Substitutions in a minibinder against a Burkholderiaceae Cro/CI family transcriptional regulator

Target sequence: MEKNLSYDALIRAIEICRTQALLAAACGKKQPHVQKWLNSPKGVPGEYCPLIEAATGGLVTCEELRPDLARNWAILRSSAEKSHATPEFAGA

Starting minibinder, 84 residues: SYDEDLRNIVKVSIKFLERFLRTGVKPTPAVRNVIRDFARVAIEYARRLGASERDIRALERLARAPGSVRNMRRALRVAKRLTA

Co-folded model of the target and the binder:
């Protein structure tokens, strides 16, 4: 069976949260949604990745869940920084 | 392109907010952090598109108070216009 690109990270997230139902609840969803994500060709929808990351205390990251969206995660990370401190502007 | 990346993130945030508002559940601290991050990306995209100050302020209110349903609904209307 072909694993989707989120599969291994999602399994780790389930283990950290203890059950599929608990991970689903952290995302505002029910257990069948998590099972659907495990089986989906596209993996975890991007809108749930930050919630899964938060639910795992940062141990499973958006970048691990959807590595194909790495550029989007980089932009989200830089916008979340309070100062937008790139080296050229913050201290260079 | 960077602008298309920002647009795609704003589209993701629209889907998230629509689904979240349907639940009627108050956001947890973790959900508020996610909403704030989405609002900040939307602000950056809006500024790059030359959106009105009124629209930018609506997004900024959400970033400052991401637990407010009123702020979520106003920001959602702005985000939909930005990505139309």

All structures and effects on binding described here were inferred from computer predictions, and none was measured.

1. The R40->L variant looked like neither a better nor a worse predicted binder than the starting design, which remained the baseline. Arginine and leucine at this position in binder helix 2 both rested against target S79, so the positive charge seemed dispensable here. Elsewhere, binder R19 picked up a hydrogen bond to target Y48, with no net benefit.

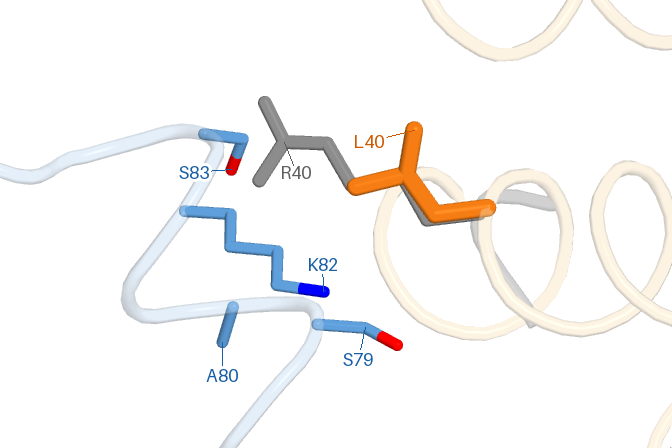
R40->L beside target S79, A80, K82 and S83, with the old side chain gray, the new one orange and target residues blue. In every panel, a dashed line is a polar contact in that particular model; some don't hold up in repeat predictions, and the text doesn't count them.

2. With D37->Q, predicted binding appeared unaffected, and the substitution was not kept. In binder helix 2, the longer, neutral glutamine lay against target L76 and A80 just as the aspartate had, while binder F16 gained contact with target E47. Neither residue 37 formed a salt bridge, which may be why removing the charge cost nothing at this stage.

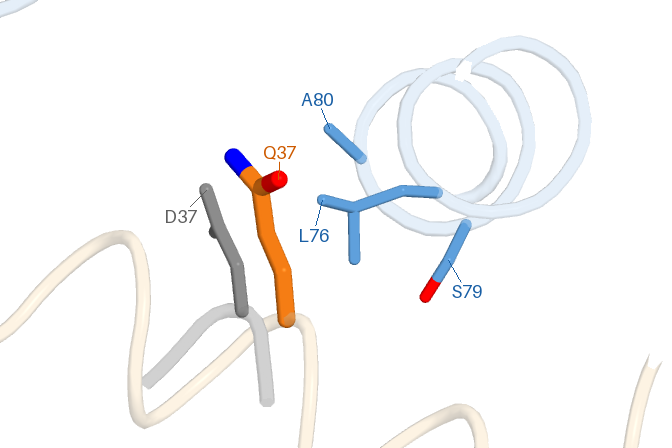
D37->Q with target L76, S79 and A80.

3. The R19->K variant performed on par with the baseline in the prediction and was set aside. The arginine in binder helix 1 had both leaned on target E47 and formed a salt bridge with it. Lysine kept the salt bridge without the close packing, so one long, positive side chain seemed to serve about as well as the other.

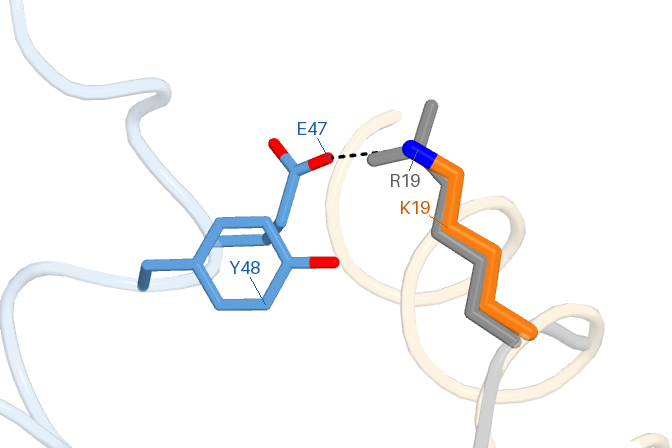
R19->K with target E47 and Y48.

4. Introduced into the baseline, E44->I produced no net change in predicted binding and was not carried forward. The glutamate in binder helix 2 had no consistent contact with the target, and isoleucine only grazed target S79. The hydrogen bond from binder R19 to target Y48 appeared again. Position 44 was probably too peripheral for the added hydrophobic surface to be buried.

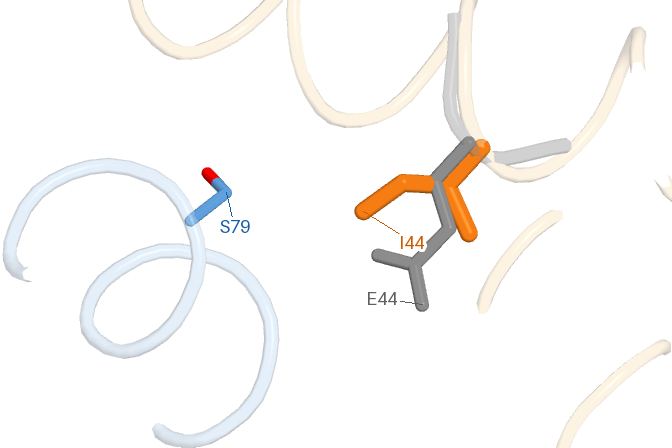
E44->I with target S79.

5. When R19->I was introduced, predicted binding improved greatly, and this design became the baseline. Isoleucine gave up the salt bridge to target E47 but stayed against that residue and also reached target Y48 and L51. Binder F16 gained contact with E47, while binder D5 lost contact with target I75. An exposed salt bridge competes with water and often contributes little, so covering the neighboring aromatic and aliphatic surface was likely the more valuable job.

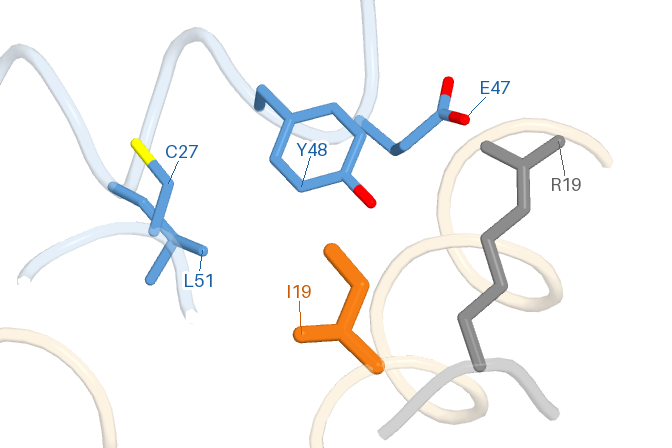
R19->I with target C27, E47, Y48 and L51.

6. The D37->N variant looked about equal to the new baseline as a predicted binder and was not adopted. Asparagine is nearly the same shape as aspartate, and it preserved both the contacts with target L76 and A80 and a backbone hydrogen bond to target S79. Target I75 regained contact with binder D5 and lost it with binder V41. In this arrangement, the acidic group again seemed optional.

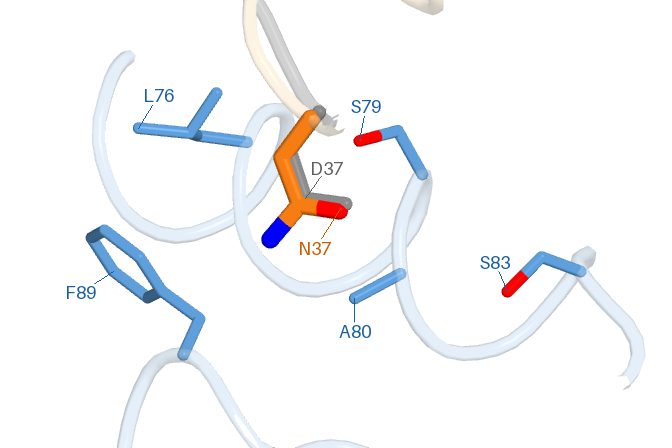
D37->N with target L76, S79, A80, S83 and F89.

7. In the presence of F38->H, predicted binding appeared diminished, so phenylalanine stayed. Its ring in binder helix 2 had covered target P50 and L76, whereas histidine reached only L76. Binder I19 also lost target L51 and binder D37 lost L76, although binder D5 and I9 gained contacts with target I75 and L76, respectively. A smaller, more polar ring was probably a poorer partner for proline and leucine.

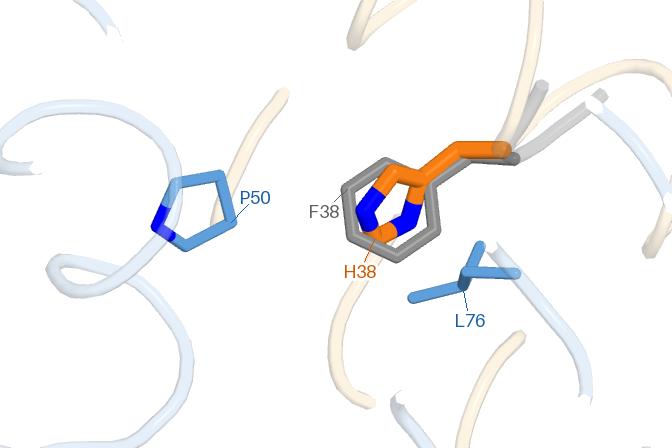
F38->H with target P50 and L76.

8. The K15->Q variant was predicted to perform worse than the baseline and was dropped. Both side chains lay against target E47 from binder helix 1, so the contacts did not explain the loss. Lysine may have offered a favorable positive charge near the glutamate, even without forming a salt bridge.

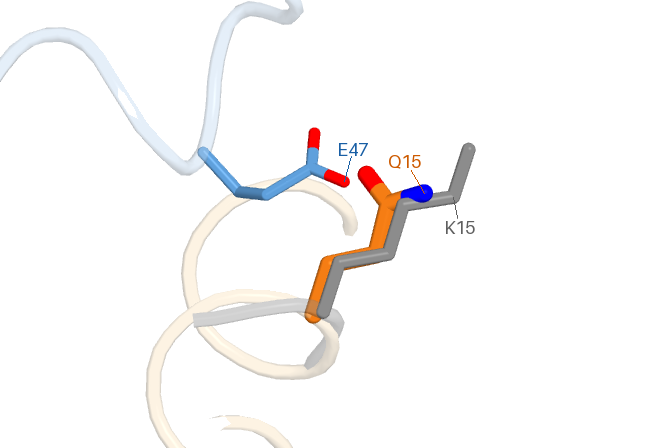
K15->Q with target E47.

9. Introduced into the baseline, I19->V produced a large loss in predicted binding, and isoleucine was retained. Valine still touched target Y48 but no longer reached E47 or L51. Farther away, binder R40 lost target S83, and target I75 exchanged its contact with binder V41 for one with binder D5. Valine is also hydrophobic and beta-branched but is one carbon smaller, suggesting that position 19 needed reach as well as nonpolar character.

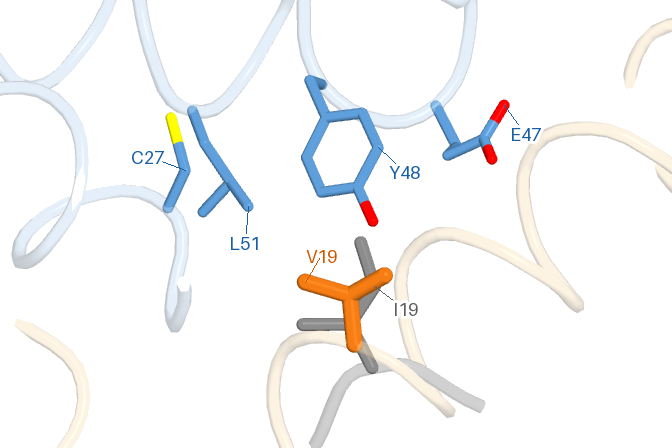
I19->V with target C27, E47, Y48 and L51.

10. When D5->N was introduced, predicted binding weakened, and the baseline stood. The aspartate near the start of binder helix 1 had formed a salt bridge with target R71. Asparagine remained against R71 and also touched target I75, but could not supply the negative charge. Because the two side chains are so similar in shape, the lost ion pair was the likeliest cause.

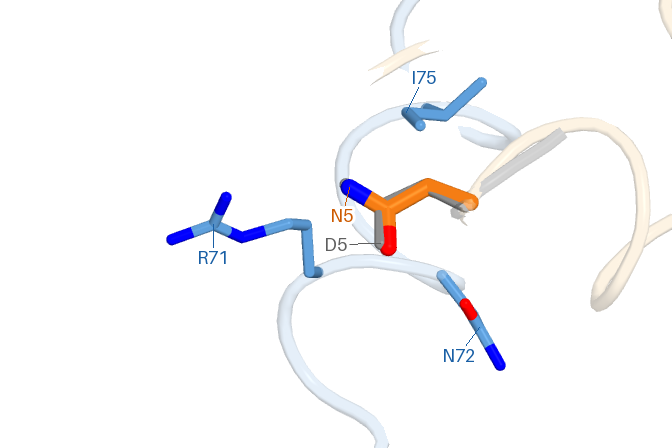
D5->N with target R71, N72 and I75.

11. The F16->K variant looked like a far worse predicted binder than the baseline and was discarded. Phenylalanine in binder helix 1 had spanned target E47, P50 and L51. With lysine, the complex could not be modelled reliably, so no new contacts could be assigned. A flexible, charged chain was presumably a poor replacement for a broad nonpolar ring, even with a target glutamate nearby.

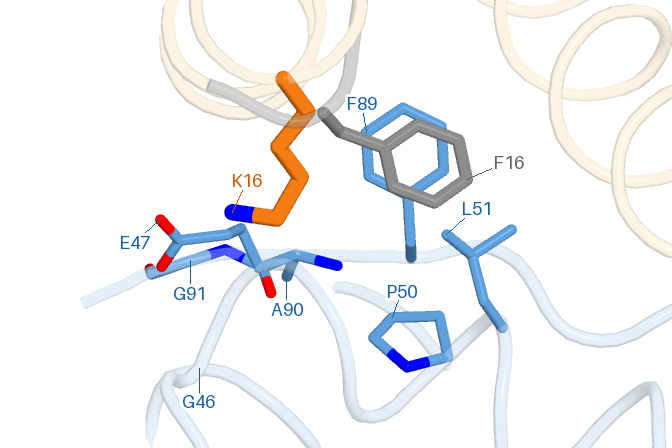
F16->K with target G46, E47, P50, L51, F89, A90 and G91.

12. With Y2->W, predicted binding appeared reduced, and tyrosine was kept. Both aromatic residues sat against target I75 at the beginning of binder helix 1, so the larger ring found no additional partner. Binder D5 gained contact with I75, but binder R40 lost its packing and hydrogen bond with target S83. The bulkier tryptophan may have shifted the fit slightly at the expense of that edge.

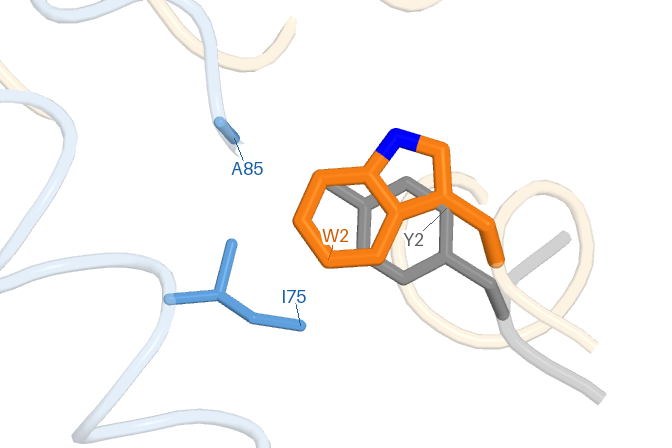
Y2->W with target I75 and A85.

13. The M72->R variant performed worse than the baseline in the prediction and was not kept. This position lay in binder helix 4, and neither methionine nor arginine made a persistent contact with the target. The interface therefore offered no explanation, though an indirect effect on the binder's own fold was possible.

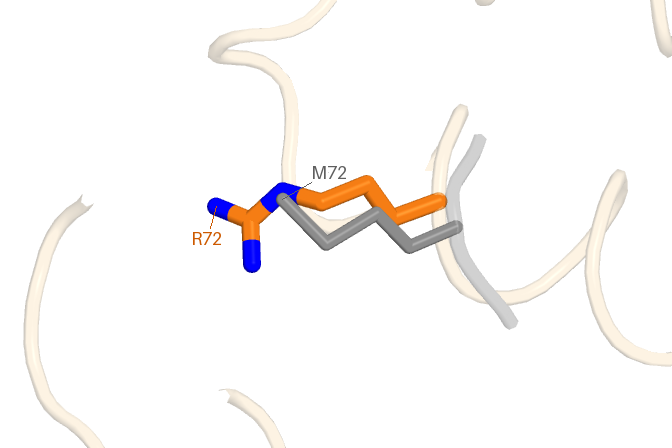
M72->R, with no target residue near enough to be drawn.

14. Introduced into the baseline, D5->S produced a loss in predicted binding, so aspartate stayed. Serine formed a hydrogen bond to target R71 in place of the salt bridge and packing, and binder V41 lost contact with target I75. Together with the asparagine result, this suggested that a neutral polar group could not replace a negative charge opposite R71.

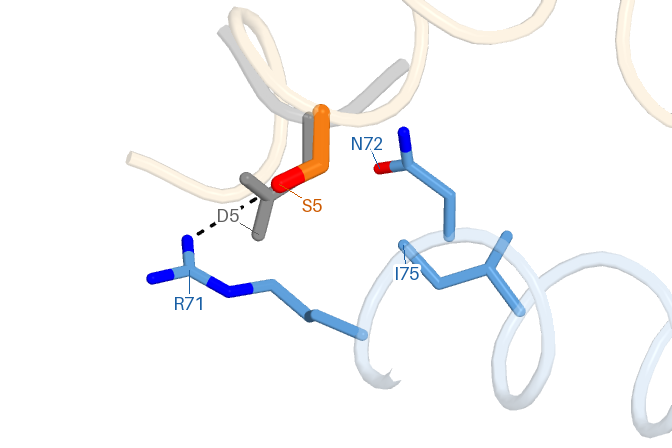
D5->S with target R71, N72 and I75.

15. When V41->I was introduced, predicted binding improved, and this design, now carrying R19->I/V41->I, became the baseline. Valine in binder helix 2 had touched only target I75, while isoleucine extended across I75, L76 and S79. Target L76 also gained contact with binder I9 and lost it with binder D37. The extra carbon probably filled space against this largely hydrophobic face of the target helix.

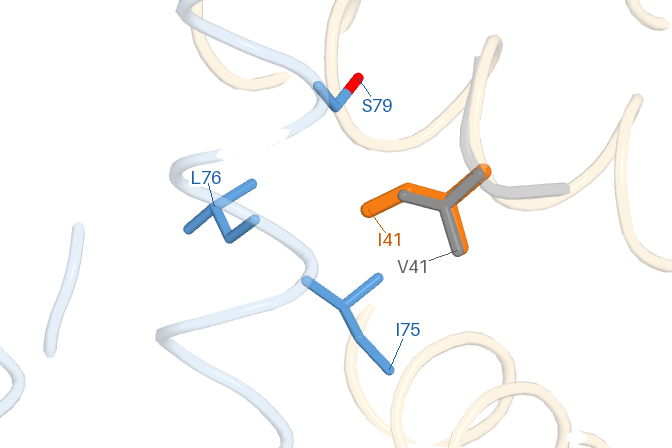
V41->I with target I75, L76 and S79.

16. The F38->H variant, made this time on the I41 baseline, looked like a far worse predicted binder and was dropped. Histidine kept both of phenylalanine's partners, target P50 and L76, but binder F16 lost target E47 and P50, and binder L6 lost target I75. New contacts from binder D5 to I75 and binder A30 to target A54 did not compensate. Since histidine fared worse whether or not it reached P50, its polarity and its effect on neighboring packing were the more likely problems.

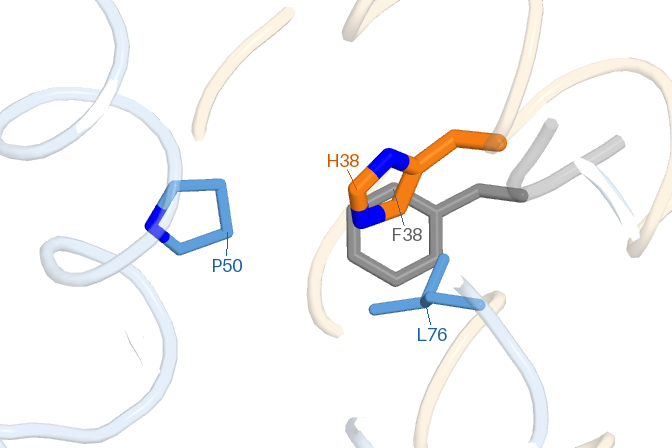
F38->H on the I41 baseline, with target P50 and L76.

17. In the presence of D37->N on this baseline, predicted binding appeared sharply diminished, and aspartate was retained. D37 now lay against target S79 and A80, with a backbone hydrogen bond to S79 and a hydrogen bond to target S83. Asparagine kept only the A80 contact. Binder L6, I9 and F38 also lost target I75, L76 and P50, respectively, although binder D5 gained I75. The same substitution had been neutral in design 6, where D37 lacked the S83 bond, so its cost seemed to depend on the surrounding fit.

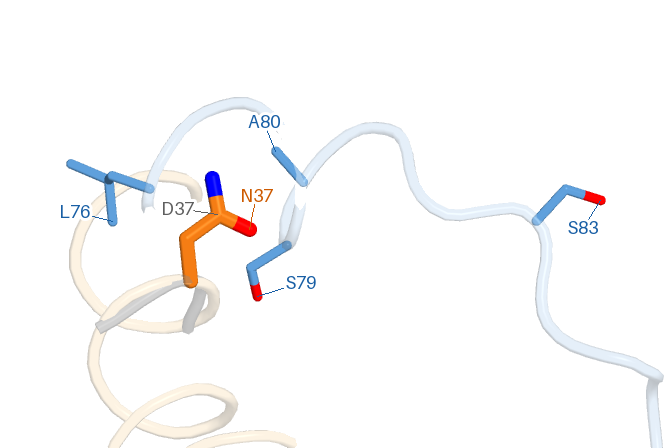
D37->N on the I41 baseline, with target L76, S79, A80 and S83.

18. The F16->I variant was predicted to perform far worse than the baseline and was not adopted. Isoleucine only brushed target E47, P50 and L51, which phenylalanine had covered closely. Binder L6, I9 and I19 lost target I75, L76 and E47, respectively, despite gains from binder D5 to I75 and binder A30 to target A54. With both lysine and isoleucine faring poorly, position 16 appeared to need the size and flat shape of the ring, beyond hydrophobicity alone.

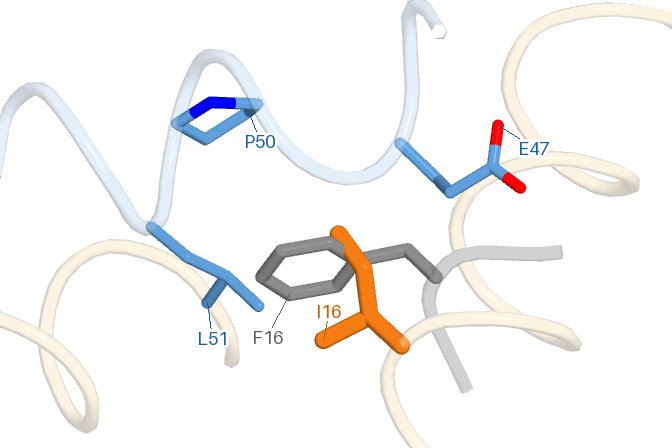
F16->I with target E47, P50 and L51.

The best design overall was R19->I/V41->I, which was predicted to bind far better than the starting design and had a confidently modelled interface.

Final sequence: SYDEDLRNIVKVSIKFLEIFLRTGVKPTPAVRNVIRDFARIAIEYARRLGASERDIRALERLARAPGSVRNMRRALRVAKRLTA

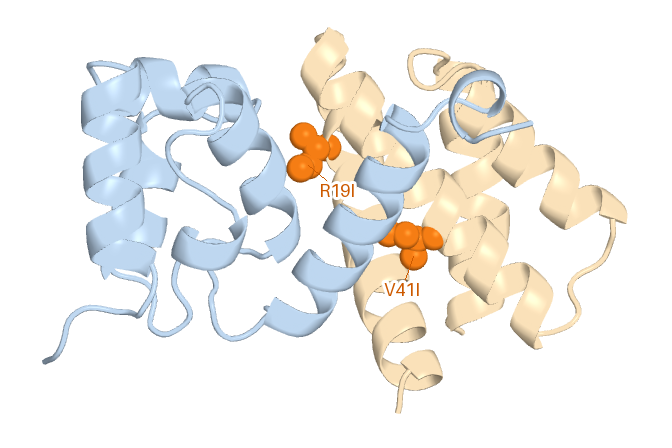
The whole final complex, with the target pale blue, the binder pale orange and the side chains that differ from the start shown as orange spheres.

For this target, the predictions favored closely fitted nonpolar side chains from binder helices 1 and 2 over two patches. On target E47, Y48, P50 and L51, they favored phenylalanine at binder position 16 and isoleucine at 19. On target I75, L76 and S79, they favored isoleucine at binder position 41, with F38 bridging from L76 to P50 and Y2 resting on I75. Binder L6, I9, V12, F20, V31 and V34 completed this surface but were never varied.

Around that core, the predictions favored a negative charge at binder position 5 opposite target R71, lysine at 15 beside target E47, and, once I41 was present, aspartate at 37 by target S79 and S83. Leucine at binder position 40 and isoleucine at 44 made no difference on the starting design. The changes to avoid were shrinking the isoleucines to valine, putting a charged residue at 19, replacing phenylalanine at 16 or 38 with something smaller or more polar, neutralizing D5, K15 or the final design's D37, enlarging Y2 to tryptophan, and placing arginine at binder position 72, even though it lay away from the interface.